Nanobody mutations against a Bacteroidota phosphoesterase

The target is a phosphoesterase from Bacteroidota; the sequence shown may be one domain of it.

Target sequence: MSTKIALISDSHSYIDHKTLQYLESVDEIWHAGDIGALQVMEQLPVEKRVRAVFGNIDDEACRARYPEWDAFEVEGIKVLMTHIGGKPPRYAKGVWSRIKAEMPQVFICGHSHICKVEFDQKLNCLYMNPGAIGQQGFHQMRTMLLFELSDGKIKNLQVVELGRRGR

Starting nanobody (VHH) sequence: EVQLVESGGGLVQPGGSLRLSCAASGSIDGILAHAWYRQAPGKGRELVAGIEVTGSIDYADSVKGRFTISRDNAKNTLYLQMNSLRPEDTAVYYCAFLVLDIRLGRLIVYWGQGTLVTVSS

A model of the two together, with the target as the first chain:
């Protein structure tokens, strides 16, 4: 079986038509936090499975709807998602310990607005940060990740460039 | 089984240029990086240039400003443009695809057969 995933983050109340077109083509949408206005989530295709965590700019309404950490399994792959993760080898406070305890095969975060995919050999864990889809921050290019999970493998992993910030 | 095949090597004078190509014979899932390595006689294999799945590019200090790595995803081909060649660039050049097997938690490197570049007058 195969599950197509779009991984987005740091919308900061902004989601454009181009992004939404990519989301129509996948089975699940994962949002790694800093959603902003909840209307962003209301614009997502209604028939898709949505997994999200809240980020540091999200208000109490968002925090009541989404968890800080989400641990789940898709296609036999264990995934752990949170917003503030840091990056290998210097993870944010508490992240290293949580990964060691949960032993996910994929760890996902956002916050930095920097798209990064790296395998951490010490944790035996694929680190993913999709960058930001929104207009706020210091990133030059808005990005997201598309990939498939099938039979315990990651397939067709690509970075989608959504346009320069502010354009 | 996927094979990587390099081409474009040869003999060139100092200051000259060559363009290396590396074609994959099929699709590979889980690629995290594409790279060019080289091995000079009597030395170990060293990284020349790499391009990560995110598009991030890195060069060895010895080739910065002279070499350019690029890829064509539609043709499944990796390139290395080598300008201002020097005798110390003489080596067998290998393309490499770094592939993650997420189930096993392993990085696997697929290597090409190598193409010889000789820079001499």
């Amino acid at each position: 079986m195969s599950t197509k995933i779009a991984l987005i983050s740091d919308s900061h109340s902004y989601i454009d038509h181009k992004t939404l077109q990519y989301l129509e083509s996948v089975d699940e949408i994962w949002h790694a936090g800093d959603i902003g206005a909840l209307q962003v989530m209301e614009q997502l295709p209604v028939e898709k499975r949505v997994r999200a965590v809240f980020g540091n700019i999200d208000d109490e309404a968002c925090r009541a709807r989404y968890p800080e950490w989400d641990a789940f399994e898709v296609e036999g792959i264990k995934v752990l998602m949170t917003h503030i993760g840091g990056k290998p080898p210097r993870y944010a406070k508490g992240v290293w310990s949580r990964i060691k305890a949960e032993m996910p095969q994929v760890f996902i975060c956002g916050h930095s607005h920097i798209c990064k995919v790296e395998f951490d050999q010490k944790l035996n864990c694929l680190y993913m940060n999709p960058g930001a889809i929104g207009q706020q921050g210091f990133h030059q290019m808005r990005t997201m990740l598309l990939f498939e999970l099938s039979d315990g493998k990651i397939k067709n992993l690509q970075v989608v460039e959504l346009g320069r910030r502010g354009r | 089984e996927v094979q990587l095949v390099e081409s474009g090597g040869g003999l060139v004078q100092p200051g000259g240029s060559l363009r290396l190509s590396c074609a994959a014979s099929g699709s590979i899932d889980g690629i995290l990086a594409h790279a060019w390595y080289r091995q000079a006689p009597g030395k170990g294999r060293e990284l020349v240039a790499g391009i990560e799945v995110t598009g991030s590019i890195d060069y060895a200090d010895s080739v910065k400003g002279r070499f350019t790595i690029s890829r064509d995803n539609a043709k499944n081909t990796l390139y290395l443009q080598m300008n201002s060649l020097r005798p110390e660039d003489t080596a067998v050049y290998y393309c490499a695809f770094l592939v993650l097997d997420i189930r096993l938690g392993r990085l696997i490197v697929y290597w090409g057969q190598g193409t010889l570049v000789t820079v001499s007058s």

All structures and binding outcomes here come from computation, not from measurement. Residues are numbered sequentially along each chain.

1. Hey, G105R, R106K and L107T, all in CDR3 of the starting nanobody: good idea or bad idea for binding?
Prediction: Good idea; affinity rises by a large margin, and this mutant becomes the incumbent. Binder G105 has no side chain and only grazes target F119 and N124. R105 packs on target Q105 and N124, and its side chain hydrogen-bonds to the backbone of target M103 and P104, despite sitting near the like-charged target K78. Binder T107 keeps the packing of L107 on target F119 and adds a hydrogen bond to target Q121. K106, like R106, makes only slight contact with F119. The likely reason for the gain is the new polar contacts, though the three mutations are not separated.

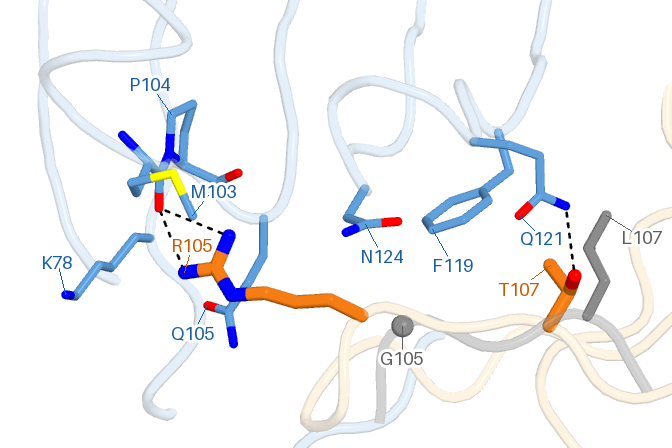
Close-up of G105R and L107T, with the old side chains gray, the new ones orange and target residues K78, M103, P104, Q105, F119, Q121 and N124 blue. Throughout, dashed lines are the polar contacts of just the one model drawn; the discussion ignores those that don't recur across predictions.

2. I was wondering whether you might tell me if L100M, R103M and R105G, all in CDR3, make the incumbent a weaker binder of the target.
Prediction: Yes, a much weaker binder; the incumbent stays. Before the change, binder L100 packs on target F119 and L126. Binder R103 hydrogen-bonds to the backbone of target D151 through its side chain, and its own backbone bonds to target Q105 and G152. R105 holds target M103 and P104. The model finds no reliable placement for the mutant, so its new contacts cannot be read. One plausible reason is that two positively charged, hydrogen-bonding side chains disappear at once.

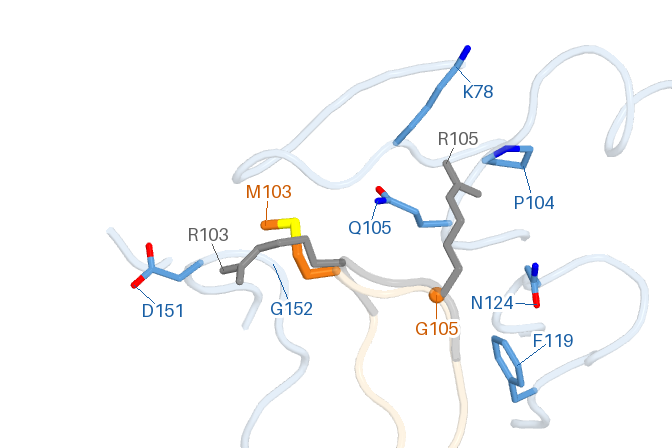
Close-up of R105G and R103M, with target residues K78, P104, Q105, F119, N124, D151 and G152.

3. Determine whether binding rises after G30A in CDR1 and I102Y in CDR3.
Prediction: No, it falls steeply, and the incumbent is kept. Binder I102 packs on target I77, V106, G152 and K153. Y102 still packs on I77 and G152, adds Q105 and I154, and its side chain hydrogen-bonds to the backbone of Q105 and V106. Binder A30 keeps the backbone-to-backbone hydrogen bond of G30 with target I154. Elsewhere, binder R103 loses its side-chain hydrogen bond to the backbone of target D151, and binder D29 no longer packs on target K155. Perhaps the larger, more polar Y fits this largely greasy patch poorly, so its new bonds do not pay for the disturbance.

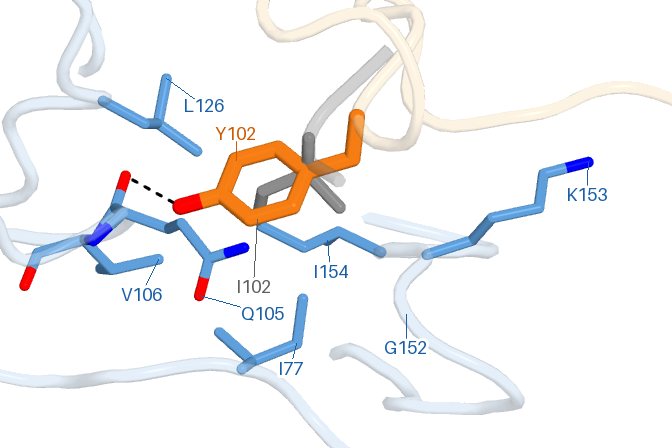
Close-up of I102Y, with target residues I77, Q105, V106, L126, G152, K153 and I154.

4. Is binding to the target preserved, improved, or reduced following G30V in CDR1 and L100W in CDR3?
Prediction: Reduced, and severely; the incumbent is unchanged. Binder G30 starts with a backbone-to-backbone hydrogen bond to target I154, and binder L100 packs on target F119 and L126. With V30 and W100 in place, the model cannot settle the complex confidently. Both new side chains are bulkier than the old ones, so crowding is a reasonable suspicion, but the pair does not show which mutation does the harm.

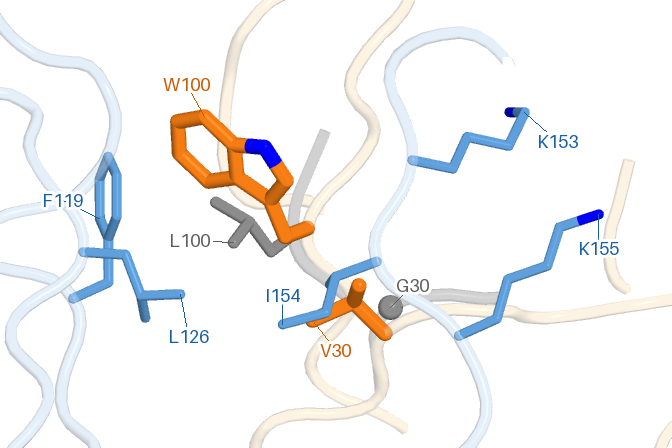
Close-up of L100W and G30V laid onto the incumbent's pose, with target residues F119, L126, K153, I154 and K155.

5. Which direction does binding move with A33L in CDR1 and I102L in CDR3?
Prediction: Nowhere; it stays about flat, and the incumbent is retained. Binder residue 33 has no steady target contact as either A or L. Binder L102 stays packed on target I77 and V106, trades G152 and K153 for Q105, L126 and I154, and forms a backbone-to-backbone hydrogen bond with G152. I and L are similar in size and equally greasy, which probably explains why this exchange is tolerated.

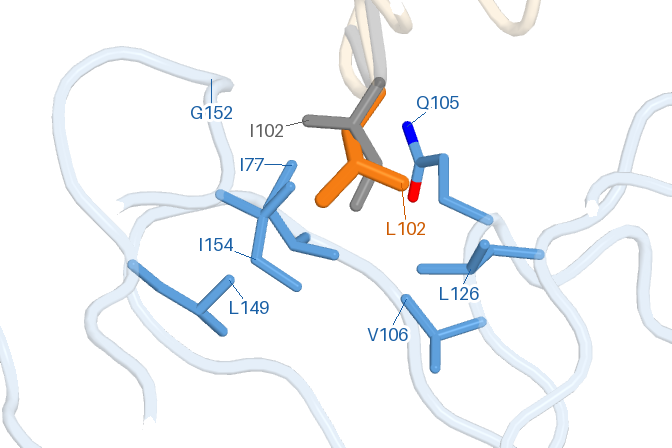
Close-up of I102L, with target residues I77, Q105, V106, L126, L149, G152 and I154.

6. Rate D58N in CDR2 together with I102L in CDR3 as positive, negative, or null for affinity.
Prediction: Positive, most likely; binding improves, and this mutant becomes the incumbent. Binder L102 again packs on target I77, Q105, V106, L126 and I154, and its backbone bonds to Q105 as well as G152. Binder D101 gains a salt bridge with target K153. Binder residue 58 has no steady target contact before or after. Since I102L with A33L is flat, the partner mutation seems to matter, but the contacts do not show how D58N would help.

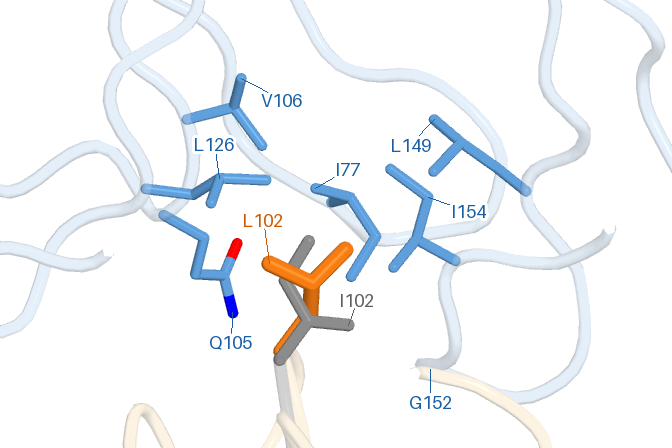
Close-up of I102L, made alongside D58N, with target residues I77, Q105, V106, L126, L149, G152 and I154.

7. Hey, T54W in CDR2 with K106W and T107Q in CDR3: good idea or bad idea for binding?
Prediction: Bad idea; binding drops sharply, and the incumbent holds its place. Binder T54 is a small residue packed on target V117 and V159. Binder T107 packs on target F119 and hydrogen-bonds to target Q121, while K106 makes only light contact with F119. No trustworthy arrangement emerges for the mutant. The bulk of the two W side chains may be hard to accommodate, though T107Q could also contribute.

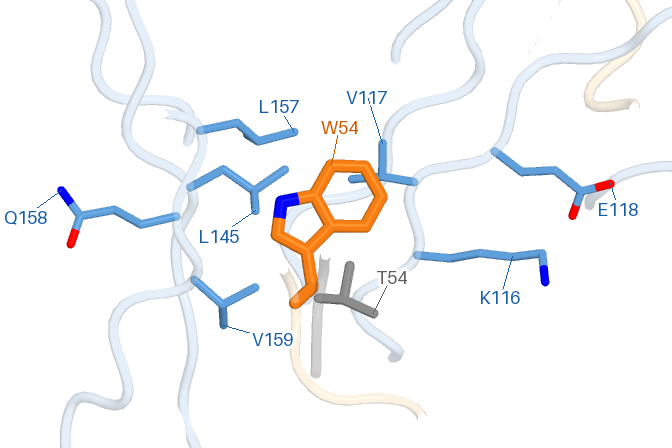
Close-up of T54W laid onto the incumbent's pose, with target residues K116, V117, E118, L145, L157, Q158 and V159.

8. Would L32M in CDR1, with L102F and R105S in CDR3, make the incumbent a weaker binder of the target?
Prediction: Yes, far weaker, so the incumbent carries on. Binder M32 still packs on target L126, as L32 does. F102 keeps all the contacts of L102 and adds packing on target G152 and K153. The visible loss is at binder residue 105: the R side chain bonds to the backbone of target M103 and P104 and packs on Q105, whereas S105 only skims F119 and N124. S is probably too short to replace R here. The D101 salt bridge with target K153 also goes, as does the backbone bond between R103 and target G152.

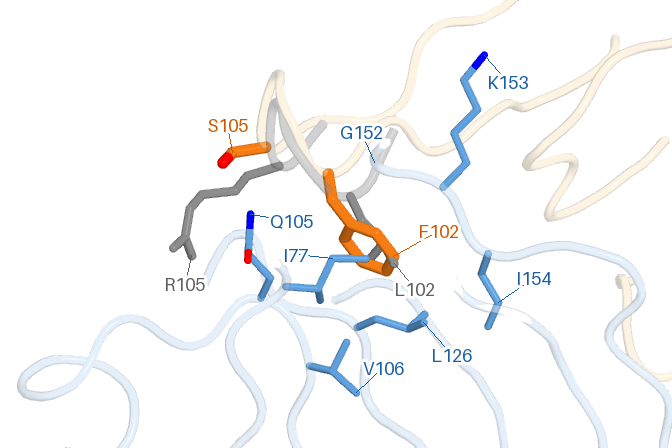
Close-up of L102F and R105S, with target residues I77, Q105, V106, L126, G152, K153 and I154.

9. Determine whether binding rises after G30S in CDR1 and L102R in CDR3.
Prediction: No, it falls a long way; the incumbent remains. Binder L102 is nestled against target I77, V106, L126 and I154, with its backbone bonded to Q105 and G152, and binder G30 has its backbone bond to target I154. The mutant's pose is too uncertain to give contacts. A likely reason is that R102 brings a positive charge to a mostly greasy patch, but G30S changes at the same time.

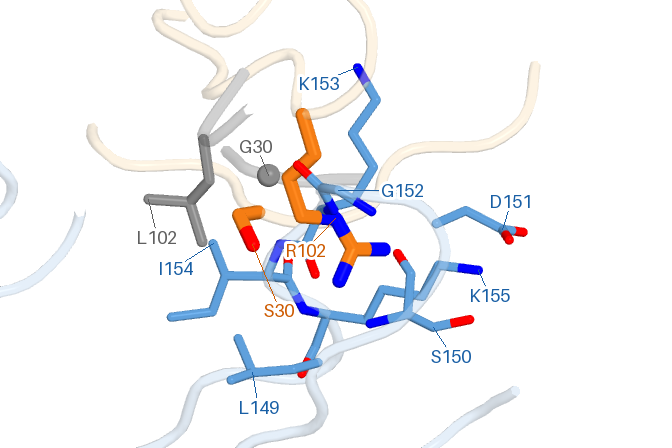
Close-up of L102R and G30S laid onto the incumbent's pose, with target residues L149, S150, D151, G152, K153, I154 and K155.

10. Is binding preserved, improved, or reduced following R103T and T107F, both in CDR3?
Prediction: Reduced, and the incumbent stands. Binder T103 keeps the backbone-to-backbone bond with target G152, and its side chain bonds to the G152 backbone, but R103's side-chain bond to the backbone of target D151 is gone. F107 still packs on target F119 yet gives up the hydrogen bond to target Q121, which a purely greasy side chain cannot make; that may be part of the cost. Binder L32 also loses its packing on target L126, and D101 its salt bridge with K153.

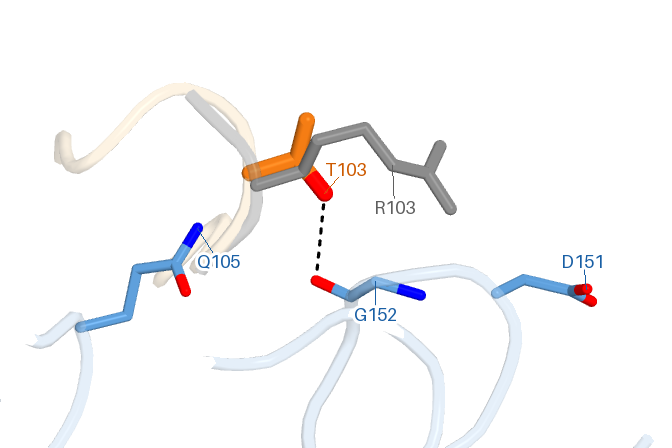
Close-up of R103T, with target residues Q105, D151 and G152.

11. Which direction does binding move with D29E in CDR1 and R103G in CDR3?
Prediction: Nowhere, really; it stays about level, and the incumbent is not replaced. Binder D29 packs on target K153 and K155 and forms a salt bridge with K155. E29 keeps the negative charge and the packing on K155, but the salt bridge no longer appears. G103 loses the side-chain bond to the D151 backbone while keeping the backbone-to-backbone bond with target G152. That surviving bond may be why so large a trim is tolerated.

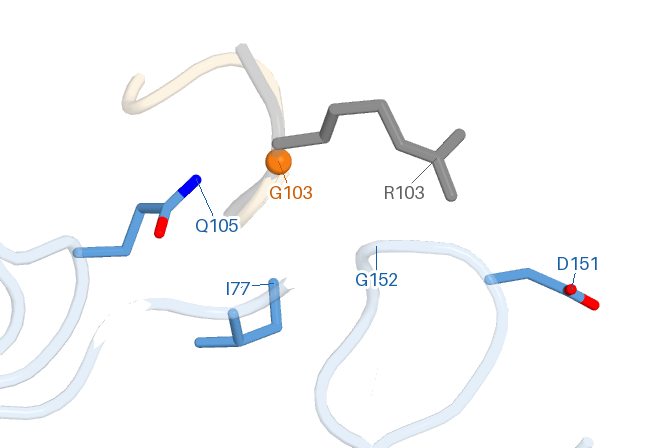
Close-up of R103G, with target residues I77, Q105, D151 and G152.

12. Rate D29W in CDR1, with L102M and K106P in CDR3, as positive, negative, or null for affinity.
Prediction: Negative, most likely, and by a wide margin; the incumbent survives. Binder D29 loses its negative charge, which faces target K155. Binder L102 sits among target I77, V106, L126 and I154, and K106 has only a faint contact with F119. The modelled mutant has no dependable pose. The lost charge pairing is a plausible reason, but three mutations arrive together and none can be singled out.

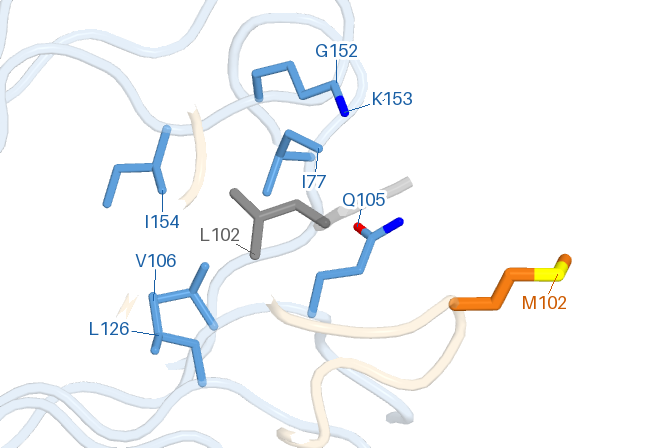
Close-up of L102M laid onto the incumbent's pose, with target residues I77, Q105, V106, L126, G152, K153 and I154.

13. Hey, A33L in CDR1 with L100V in CDR3: good idea or bad idea?
Prediction: Good idea; affinity rises, and this mutant becomes the incumbent. Binder L100 packs on target F119 and L126, while the smaller V100 keeps only F119. L33, like A33, has no steady contact with the target. Binder T54 gains packing on target K116, and binder L102 loses packing on Q105. These contacts do not account for the improvement, and the two mutations are not separated.

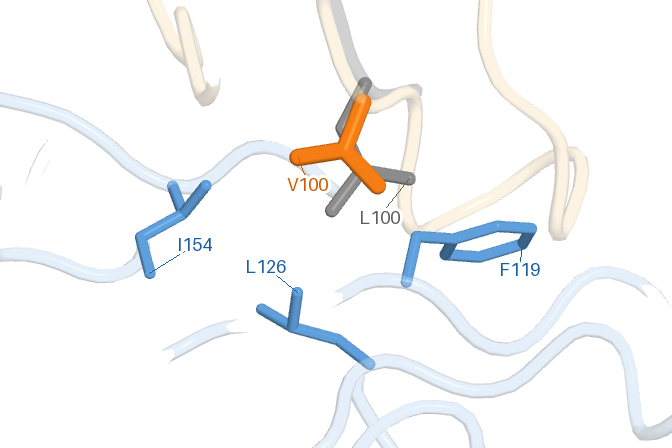
Close-up of L100V, with target residues F119, L126 and I154.

14. Do E52A in CDR2 and V99L and T107L in CDR3 make the incumbent a weaker binder of the target?
Prediction: Yes, a weaker binder, so the incumbent keeps its place. Binder E52 forms a salt bridge with target K116; A52 has no charge and no steady target contact, which probably costs affinity. L107 packs on target F119 and Q121 but loses T107's hydrogen bond to Q121. Binder residue 99 does not steadily touch the target as V or L. Binder D29 gains a side-chain bond to the backbone of target N156, while G30 loses its backbone bond with I154.

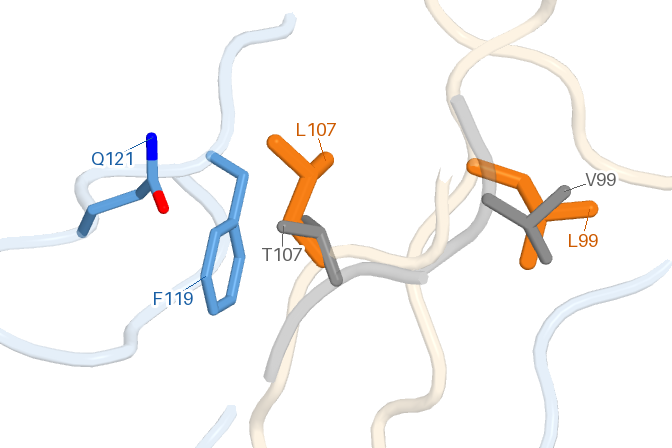
Close-up of T107L and V99L, with target residues F119 and Q121.

15. Determine whether binding rises after G30K in CDR1 and L102V in CDR3.
Prediction: No, it falls heavily, and the incumbent is left as it was. Binder G30's backbone bond to target I154 is replaced by slight contact between K30 and target K153 and I154. V102 still packs on target I77 and I154, picks up Q105, and loses V106 and L126. V is smaller than L, which may leave that greasy patch underfilled. Gains by binder R103, whose backbone bonds to Q105, and by R105, which packs on N124, do not rescue the mutant.

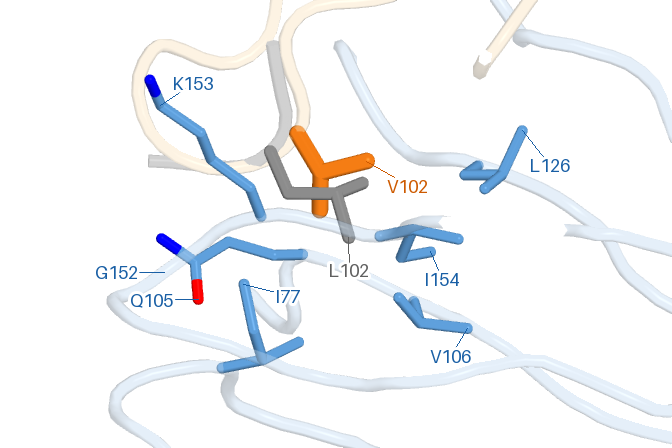
Close-up of L102V, with target residues I77, Q105, V106, L126, G152, K153 and I154.

16. Is binding preserved, improved, or reduced following L32I in CDR1, V53I in CDR2 and R105F in CDR3?
Prediction: Reduced; the incumbent stays in front. Binder I32 shifts its packing from target L126 to V117 and F119. I53 packs on target V117 and L157 just as V53 does. F105 still packs on target Q105 but loses R105's side-chain bonds to the backbone of M103 and P104. F cannot form such bonds with its side chain, a likely contributor to the drop.

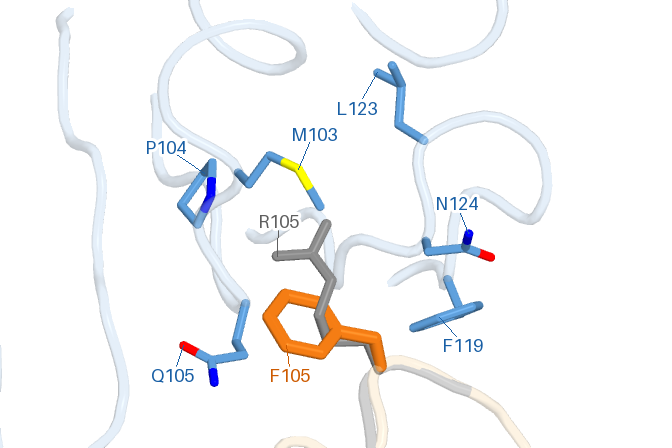
Close-up of R105F, with target residues M103, P104, Q105, F119, L123 and N124.

17. Which direction does binding move with D29Y in CDR1 and L102P in CDR3?
Prediction: Downward, and far; the incumbent is kept. Binder D29 has its salt bridge with target K155, and binder L102 packs on target I77, V106, L126 and I154 with a backbone bond to Q105. No confident complex forms in the model. P is rigid and limits backbone hydrogen bonding, so it may suit position 102 badly, while Y29 also removes a useful negative charge.

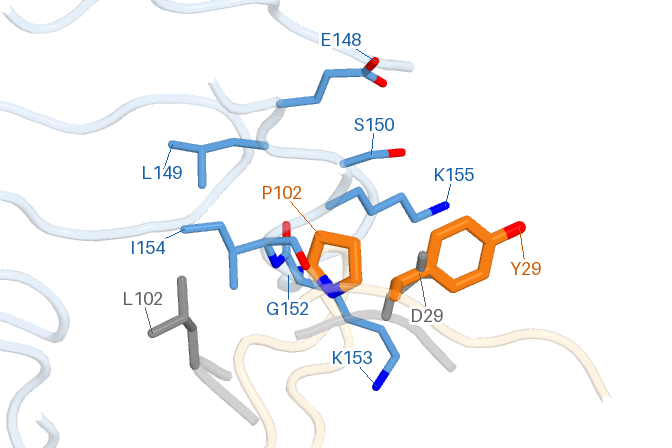
Close-up of L102P and D29Y laid onto the incumbent's pose, with target residues E148, L149, S150, G152, K153, I154 and K155.

The overall best is therefore the mutant from trial 13, predicted to bind far better than the start. It carries A33L, D58N, L100V, I102L, G105R, R106K and L107T.

Final nanobody sequence: EVQLVESGGGLVQPGGSLRLSCAASGSIDGILLHAWYRQAPGKGRELVAGIEVTGSINYADSVKGRFTISRDNAKNTLYLQMNSLRPEDTAVYYCAFLVVDLRLRKTIVYWGQGTLVTVSS

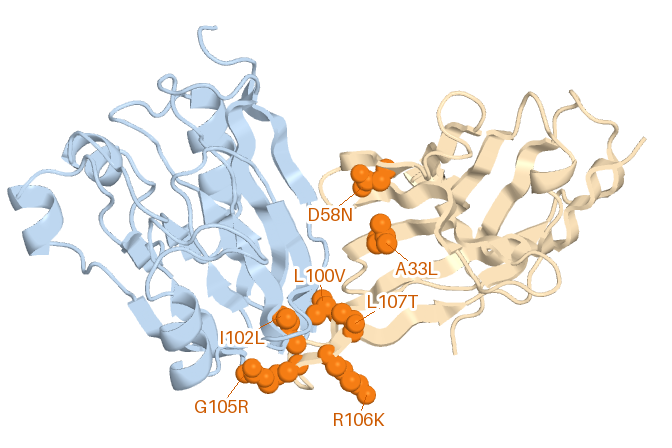
The whole final complex, with the target pale blue, the binder pale orange and the side chains that differ from the start shown as orange spheres.

What this target wants from a binder

The predictions favor a greasy, medium-sized side chain at binder position 102, set against target I77, V106, L126 and I154. I and L serve there; Y, F, R, M, V and P all appear in much weaker mutants, always with other mutations. At position 100, V or L facing target F119 is favored over M or W, with the same caution.

Around this core, polar and charged groups matter. R at 105 is the best supported choice, reaching the backbone of target M103 and P104: G, S and F all accompany losses. T at 107 pairs packing on F119 with a hydrogen bond to Q121, and F, L and Q there all come with weaker predicted binding. Negative charge suits positions 29 and 52, near target K155 and K116; E is tolerated at 29, while W and Y are not favored.

R103 touches target D151 and G152, but its side chain looks less essential, since G there is roughly neutral alongside D29E. G30 is best left alone: A, V, S and K all occur in much weaker mutants, though never by themselves. A small T at 54 is safer than W. Finally, D58N and A33L sit in improved mutants without touching the target, so contacts alone do not explain every predicted gain.